A lysine on a helix of the target, a bacterial HIT domain-containing protein, offers a positive charge beside a patch of leucine, phenylalanine and isoleucine. The binder facing this mixed surface is a nanobody of 121 residues.

Target sequence: MSSADCLFCKFVSRDIEPDVVGETEHSLAFRDINAQAPTHVLVVPKRHVANAGELAEASAEELQDVVLLARSVAGGEGLAGDYRLVFNTGAGAGQSVFHAHLHLLGGRSMQWPPG

Starting nanobody: EVQLVESGGGLVQAGGSLRLSCAASGFTVSDNFMDWYRQAPGKQRVVVASIDIGGIGYYSNSVKGRFTISRDNAKNTVYLQMNSLKPEDTAVYYCAAEVRDARRNTSTSYWGQGTQVTVSS

The predicted pose of the binder on its target:
Amino acid sequence: MSSADCLFCKFVSRDIEPDVVGETEHSLAFRDINAQAPTHVLVVPKRHVANAGELAEASAEELQDVVLLARSVAGGEGLAGDYRLVFNTGAGAGQSVFHAHLHLLGGRSMQWPPG
Amino acid sequence: EVQLVESGGGLVQAGGSLRLSCAASGFTVSDNFMDWYRQAPGKQRVVVASIDIGGIGYYSNSVKGRFTISRDNAKNTVYLQMNSLKPEDTAVYYCAAEVRDARRNTSTSYWGQGTQVTVSS
């Protein structure tokens, strides 16, 4: 049962239905409503942890699963191996939902620098 | 002290509309995710809408297309516009917020007292 607190927990429980593009036992992938690239997908662990570092401490397997689901979705989106994966950690780095999430961005040329 | 105060509930005929308000104090609504939940008699409390800090609304399937969450930052108030109301929408509606404590890397959920919406056939 998800808490009242977190939007992405509401997506995992399907209390709010996102535009799902992939799912594993441990992870859910869905399209960002406010896309910043032709492909902009968020991949989240089903476990509620605040950021990628906390996910890594809680479960190496679940962190691996998030990254591998992102790769699988990128393949299904036709990105041909050219995409950017981003974890924002903390409000100062642009994180607004404090449930770990990986941005998969692609479908355009990704510019240097990385941030 | 964080407080959330709902208003705007009442009795309305099926097909009608109501607008709920949630006046917030003790924090800034535009810096936080805000939610509307409802609890029908004998049922558990469930989310119907959320608004993120960028102002984007998210909706449960049962209300998508009929309800709109919005906010007025100058009044520190969140709204739920409810159109095409059905008897199944009868419930106590609650405003909720998750307010983050950055020092502790934790958050706390706050709830209003609720406002009754009754949709008659």

Every structure and binding outcome here comes from computation rather than measurement. Numbering runs sequentially along each chain, without an antibody scheme.

At the start, that lysine, target Lys10, forms a salt bridge with binder Asp35, while binder Tyr58 covers the hydrophobic patch. Binder framework residues Tyr37 and Val47 also lie against the lysine. Each round makes one substitution in the running best, initially the starting nanobody.

Round 1 puts asparagine in place of Asp101, a CDR3 residue with no steady target contact. The predicted interface is about as good as that of the running best, and the substitution is not kept. Asparagine also finds no partner, which suggests that the charge here matters little.

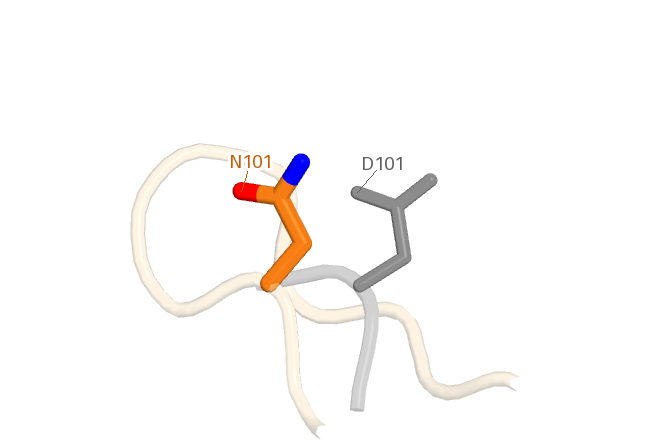
Asparagine in place of Asp101, with no target residue near enough to draw; close-ups show old side chains gray, new ones orange and target residues blue. Throughout, dashed lines are the polar contacts of just the one model drawn; some don't hold up in repeat predictions, and the text doesn't count them.

Round 2 puts tryptophan in place of Arg100, which reaches from CDR3 to target Phe98. The substitution sharply reduces predicted binding. No reliable pose emerges, so the new contacts are unknown. A rigid double ring may not fit where a flexible arginine can lay its positive charge near an aromatic face.

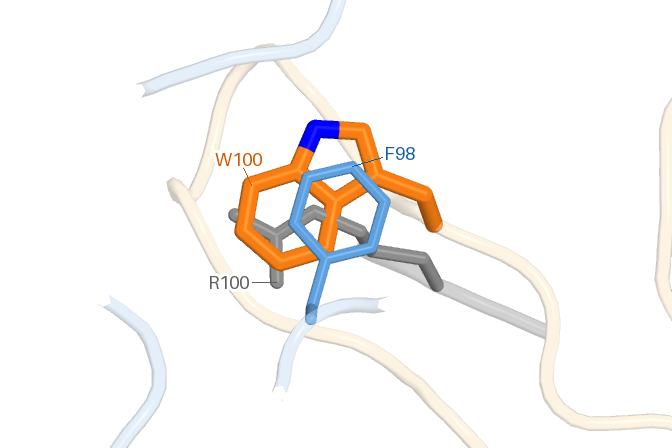
Tryptophan in place of Arg100, with target Phe98.

Round 3 tries tryptophan in place of Tyr59, a CDR2 residue that only grazes target Ile16 and Glu17. The computed binding outlook is strongly negative, and the binder's placement becomes uncertain. Such faint original contacts do not explain the loss.

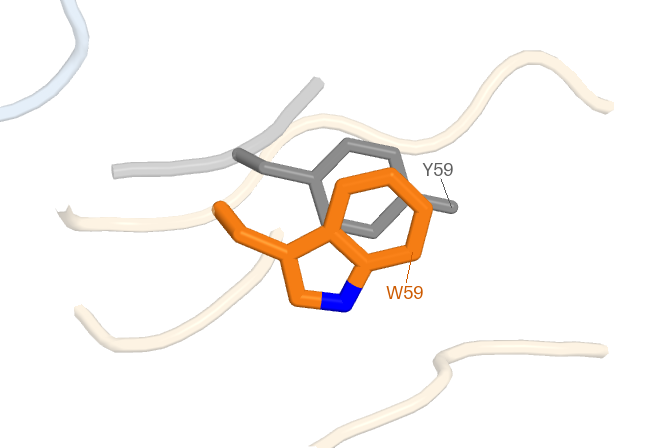
Tryptophan in place of Tyr59, with no target residue near enough to draw.

Round 4 places tryptophan in CDR1 instead of Phe33, which rests on target Leu7, Ser96 and Val97. The modelled interface is far worse than that of the running best, with no dependable pose. The space among these target residues may be too tight for a larger ring system.

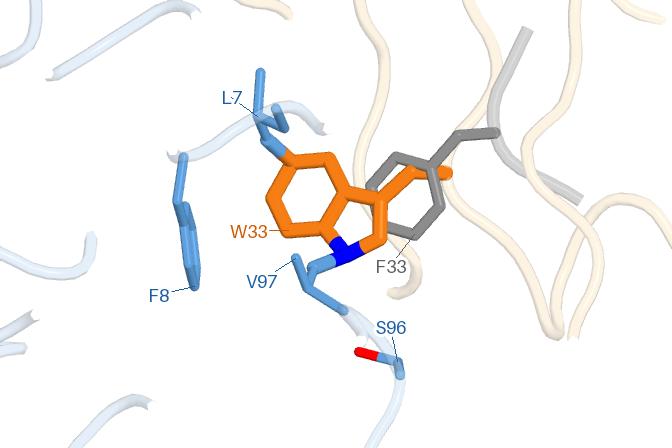
Tryptophan in place of Phe33, with target Leu7, Phe8, Ser96 and Val97.

Round 5 puts proline in place of Ile53, a CDR2 residue touching target Ser96. Predicted binding hardly changes, and isoleucine stays. Proline makes no steady contact, and binder Phe33 also loses its hold on target Ser96, so packing against that serine appears to contribute little.

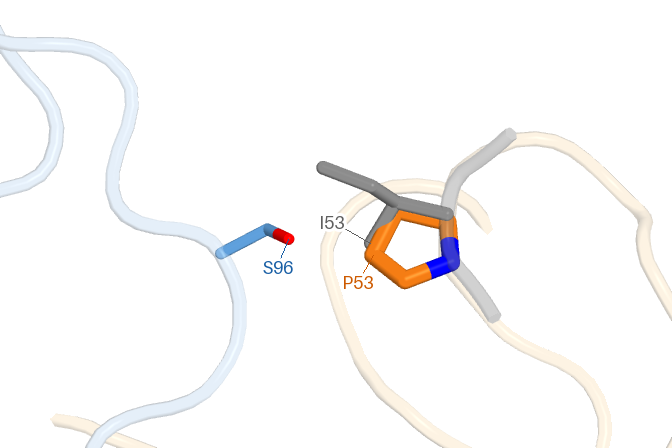
Proline in place of Ile53, with target Ser96.

Round 6 tries lysine in place of Glu98, a CDR3 residue that brushes target Asp5 and Cys6. The outlook for binding is predicted to be much poorer, and the complex cannot be modelled with confidence. Reversing the charge may bring repulsion from nearby target Lys10.

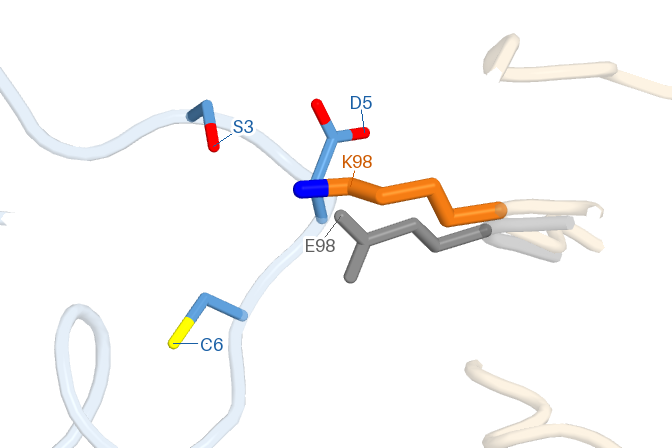
Lysine in place of Glu98, overlaid on the earlier pose, with target Ser3, Asp5 and Cys6.

Round 7 puts leucine in place of Tyr59, at the fringe of target Ile16 and Glu17. The predicted interface falls far below that of the running best and has no settled pose. Since both a larger and a smaller side chain fare badly, tyrosine may support the nanobody's own shape around CDR2.

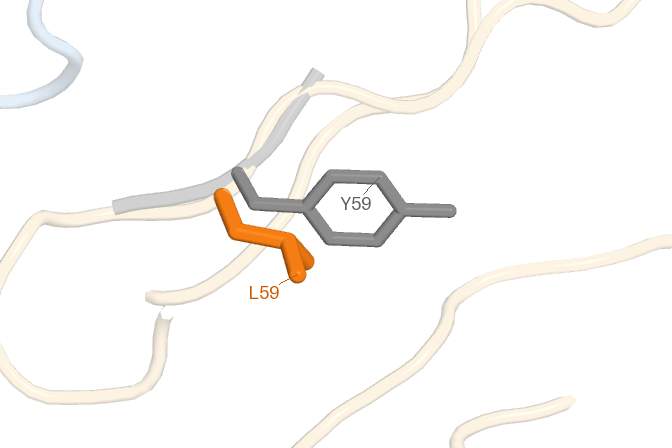
Leucine in place of Tyr59, with no target residue near enough to draw.

Round 8 tests tyrosine in place of Ile56, which lies in CDR2 against target Ile33. The substitution leaves expected binding about the same and is not kept. Tyrosine preserves the contact, suggesting that either side chain can cover this spot. Elsewhere, binder Trp111 gains contact with target Ser3, while binder Asn105 loses a hydrogen bond to target Glu54.

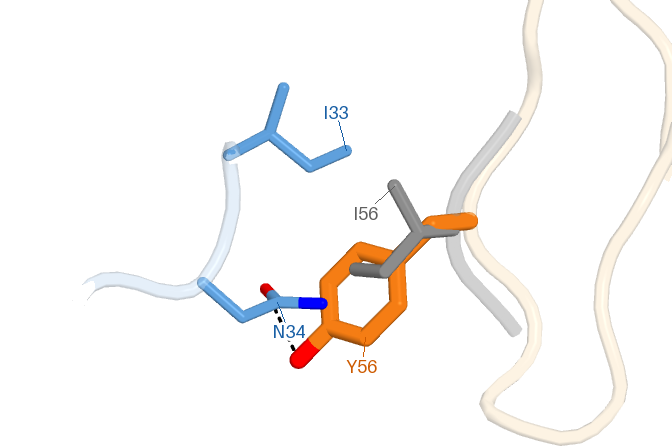
Tyrosine in place of Ile56, with target Ile33 and Asn34.

Round 9 puts tyrosine in place of Ser109, a CDR3 residue just reaching target Ala4. The modelled binding outlook is strongly unfavorable, and no trustworthy pose results. There may be too little room for a ring beside the target's N-terminal loop.

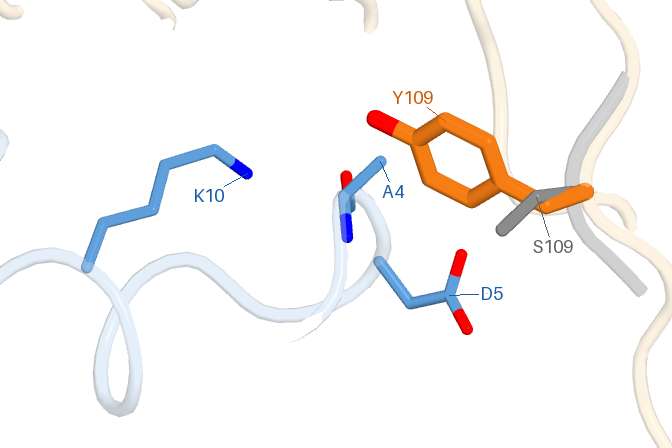
Tyrosine in place of Ser109, overlaid on the earlier pose, with target Ala4, Asp5 and Lys10.

Round 10 tries aspartate in place of Asn32, a CDR1 residue without a steady target contact. The predicted interface is better than that of the running best, and the substitution is carried forward. Aspartate has no steady partner either, but binder Glu98 now rests on target Ala4, while binder Asn105 loses its hydrogen bond to target Glu54. The benefit may be indirect, as the contacts do not clearly explain it.

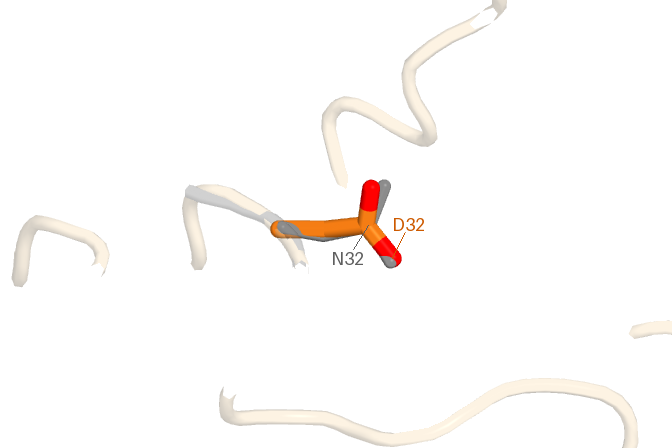
Aspartate in place of Asn32, with no target residue near enough to draw.

Round 11 puts leucine in place of Ala102, a CDR3 residue that skims target Ala91. The substitution boosts predicted binding and joins Asp32 in the running best. Leucine packs against both target Ala91 and Phe98, probably burying nonpolar surface that alanine's methyl group cannot reach.

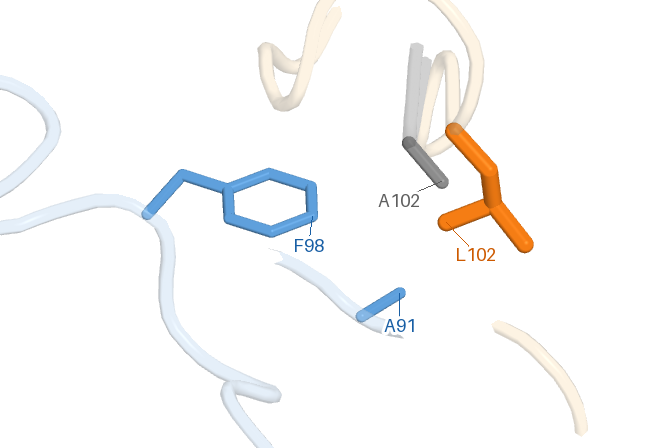
Leucine in place of Ala102, with target Ala91 and Phe98.

Round 12 tests aspartate in place of Glu98, which by now touches target Ala4 and forms a salt bridge with target Lys10. The computed binding outlook is negative. Aspartate loses both contacts and only grazes target Cys6. Together with the lysine variant, this suggests that the position needs both a negative charge and the reach of glutamate's extra methylene.

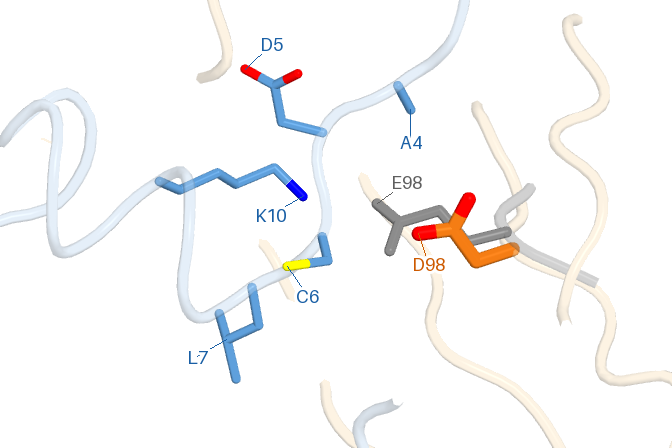
Aspartate in place of Glu98, with target Ala4, Cys6 and Lys10 among those drawn.

Round 13 puts isoleucine in place of Tyr58, the CDR2 residue covering target Leu7, Phe11, Ile16 and Ile33. The modelled interface is much worse than that of the running best, and the pose is unresolved. Hydrophobicity alone seems insufficient, since a short, branched side chain probably cannot span the patch as a broad ring does.

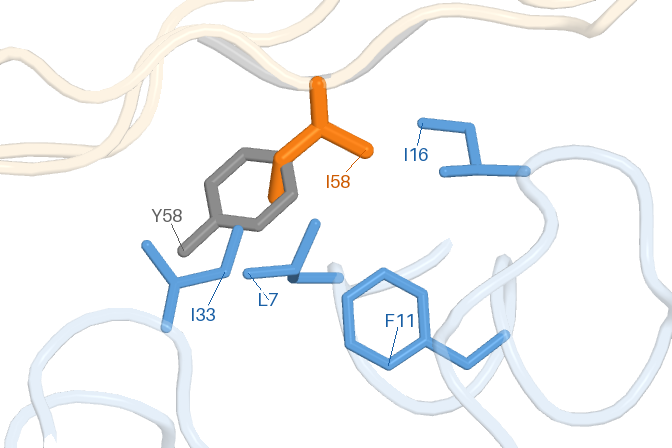
Isoleucine in place of Tyr58, overlaid on the earlier pose, with target Leu7, Phe11, Ile16 and Ile33.

Round 14 tries serine in place of Arg100, which leans on target Phe98. The substitution greatly reduces expected binding. Serine scarcely reaches that ring, and binder Leu102 loses contact with it, although binder Phe33 regains target Leu7. Arginine may both cover the ring and help position the neighboring part of CDR3.

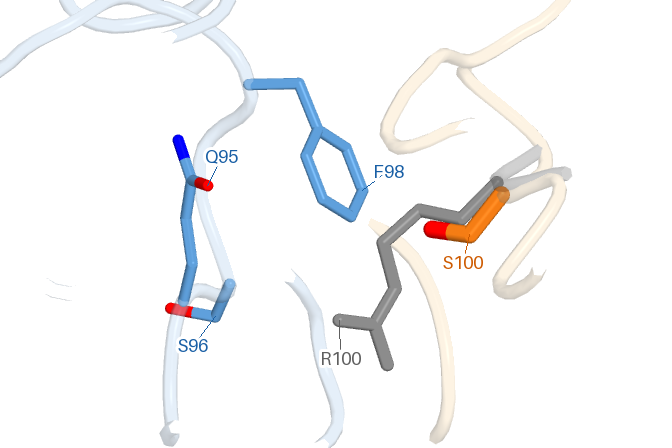
Serine in place of Arg100, with target Gln95, Ser96 and Phe98.

Round 15 puts isoleucine in place of Arg100, opposite the same target Phe98. The predicted binding outlook is strongly negative. Isoleucine still meets the ring, and binder Ser50 gains a hydrogen bond to target Lys10, while binder Ser109 loses its packing against target Ala4. Nonpolar contact apparently cannot stand in for arginine's length or charge.

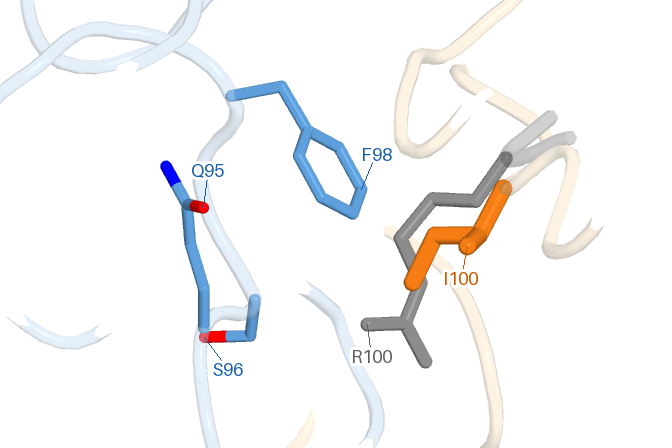
Isoleucine in place of Arg100, with target Gln95, Ser96 and Phe98.

Round 16 tests tryptophan in place of Asp35, the CDR1 salt-bridge partner of target Lys10. The computed interface is far poorer than that of the running best, with no convincing pose. The substitution removes a complementary charge and adds considerable bulk, and either could be responsible.

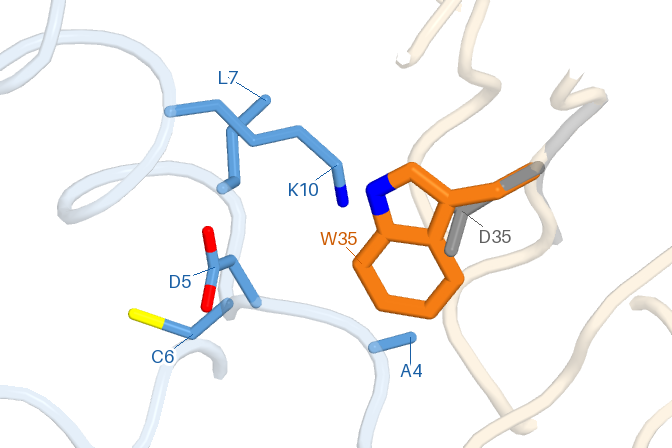
Tryptophan in place of Asp35, overlaid on the earlier pose, with target Ala4 through Leu7 and Lys10.

Round 17 puts asparagine in place of Arg100, again facing target Phe98. The substitution steeply lowers predicted binding. Asparagine keeps that contact and binder Phe33 picks up target Leu7, but binder Glu98 loses its salt bridge with target Lys10. Every replacement tried here lacks arginine's long, positively charged side chain, which may be what holds CDR3 in a favorable arrangement.

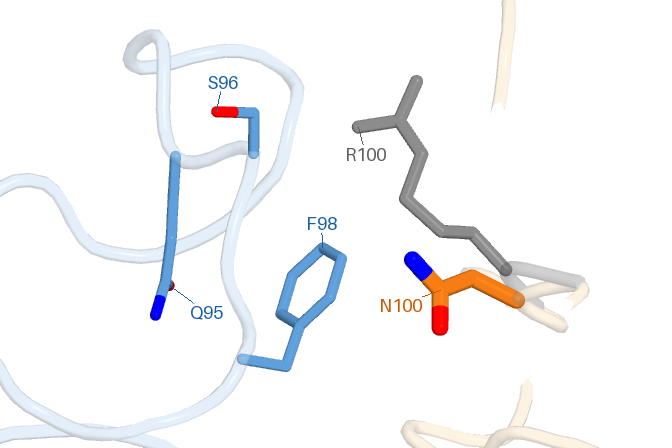
Asparagine in place of Arg100, with target Gln95, Ser96 and Phe98.

Round 18 tries glutamine in place of Ser50, a CDR2 residue lightly touching target Leu7, Lys10 and Ile16. The modelled outlook for binding is much worse. Glutamine does pack against target Leu7, so the contacts alone do not explain the decline. Its longer polar side chain may crowd the surroundings of the target lysine.

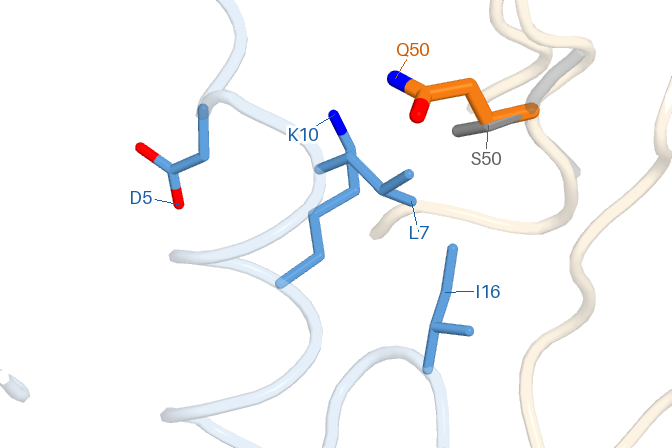
Glutamine in place of Ser50, with target Asp5, Leu7, Lys10 and Ile16.

Round 19 puts tyrosine in place of Phe33, which now rests on target Ser96 and Val97. The predicted interface is worse than that of the running best. Tyrosine keeps both contacts and adds hydrogen bonds to the backbone and side chain of target Ser96. These may not repay the cost of taking a hydroxyl out of water, and, as with tryptophan, extra size may be unwelcome.

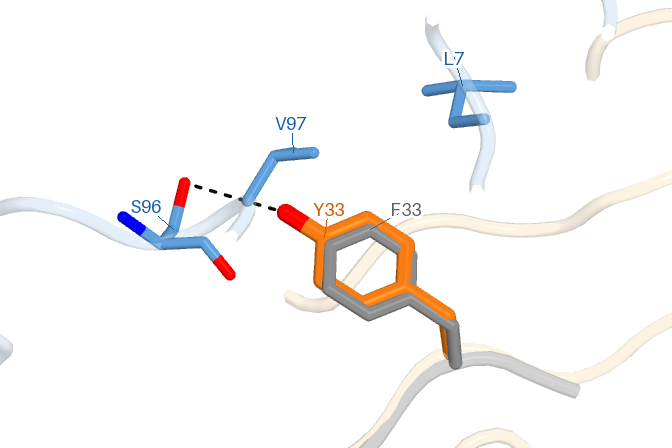
Tyrosine in place of Phe33, with target Leu7, Ser96 and Val97.

The best design overall carries aspartate in place of Asn32 and leucine in place of Ala102. It is predicted to be far better than the starting nanobody, with moderate confidence in its modelled interface.

Final sequence: EVQLVESGGGLVQAGGSLRLSCAASGFTVSDDFMDWYRQAPGKQRVVVASIDIGGIGYYSNSVKGRFTISRDNAKNTVYLQMNSLKPEDTAVYYCAAEVRDLRRNTSTSYWGQGTQVTVSS

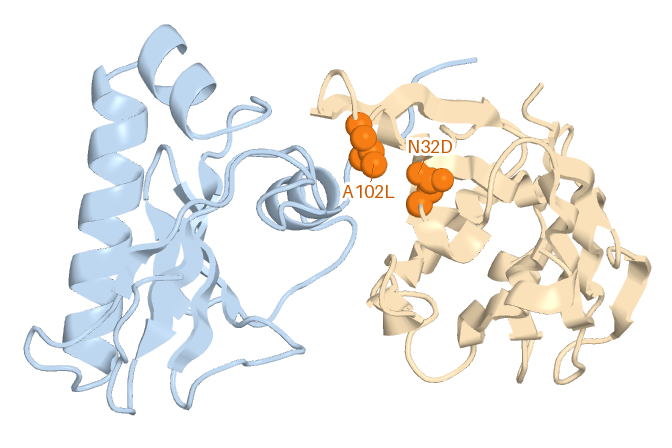
The whole final complex, with the target pale blue, the binder pale orange and the side chains of binder Asp32 and Leu102 as orange spheres.

Against this target, the predictions favor acidic partners for target Lys10, supplied by binder Asp35 and Glu98, and a broad aromatic ring at binder position 58 over target Leu7, Phe11, Ile16 and Ile33. Along the target loop from Ala91 to Phe98, they favor phenylalanine at binder position 33, arginine at 100 and the nonpolar reach of leucine at 102. They also prefer binder Asp32 and Tyr59, for reasons that direct contacts do not reveal.

Binder positions 53, 56 and 101 each tolerate the one alternative tried. The predictions argue against adding bulk at binder positions 33, 35, 50 and 109, shortening Glu98 or reversing its charge, and giving up Tyr58, Tyr59 or Arg100.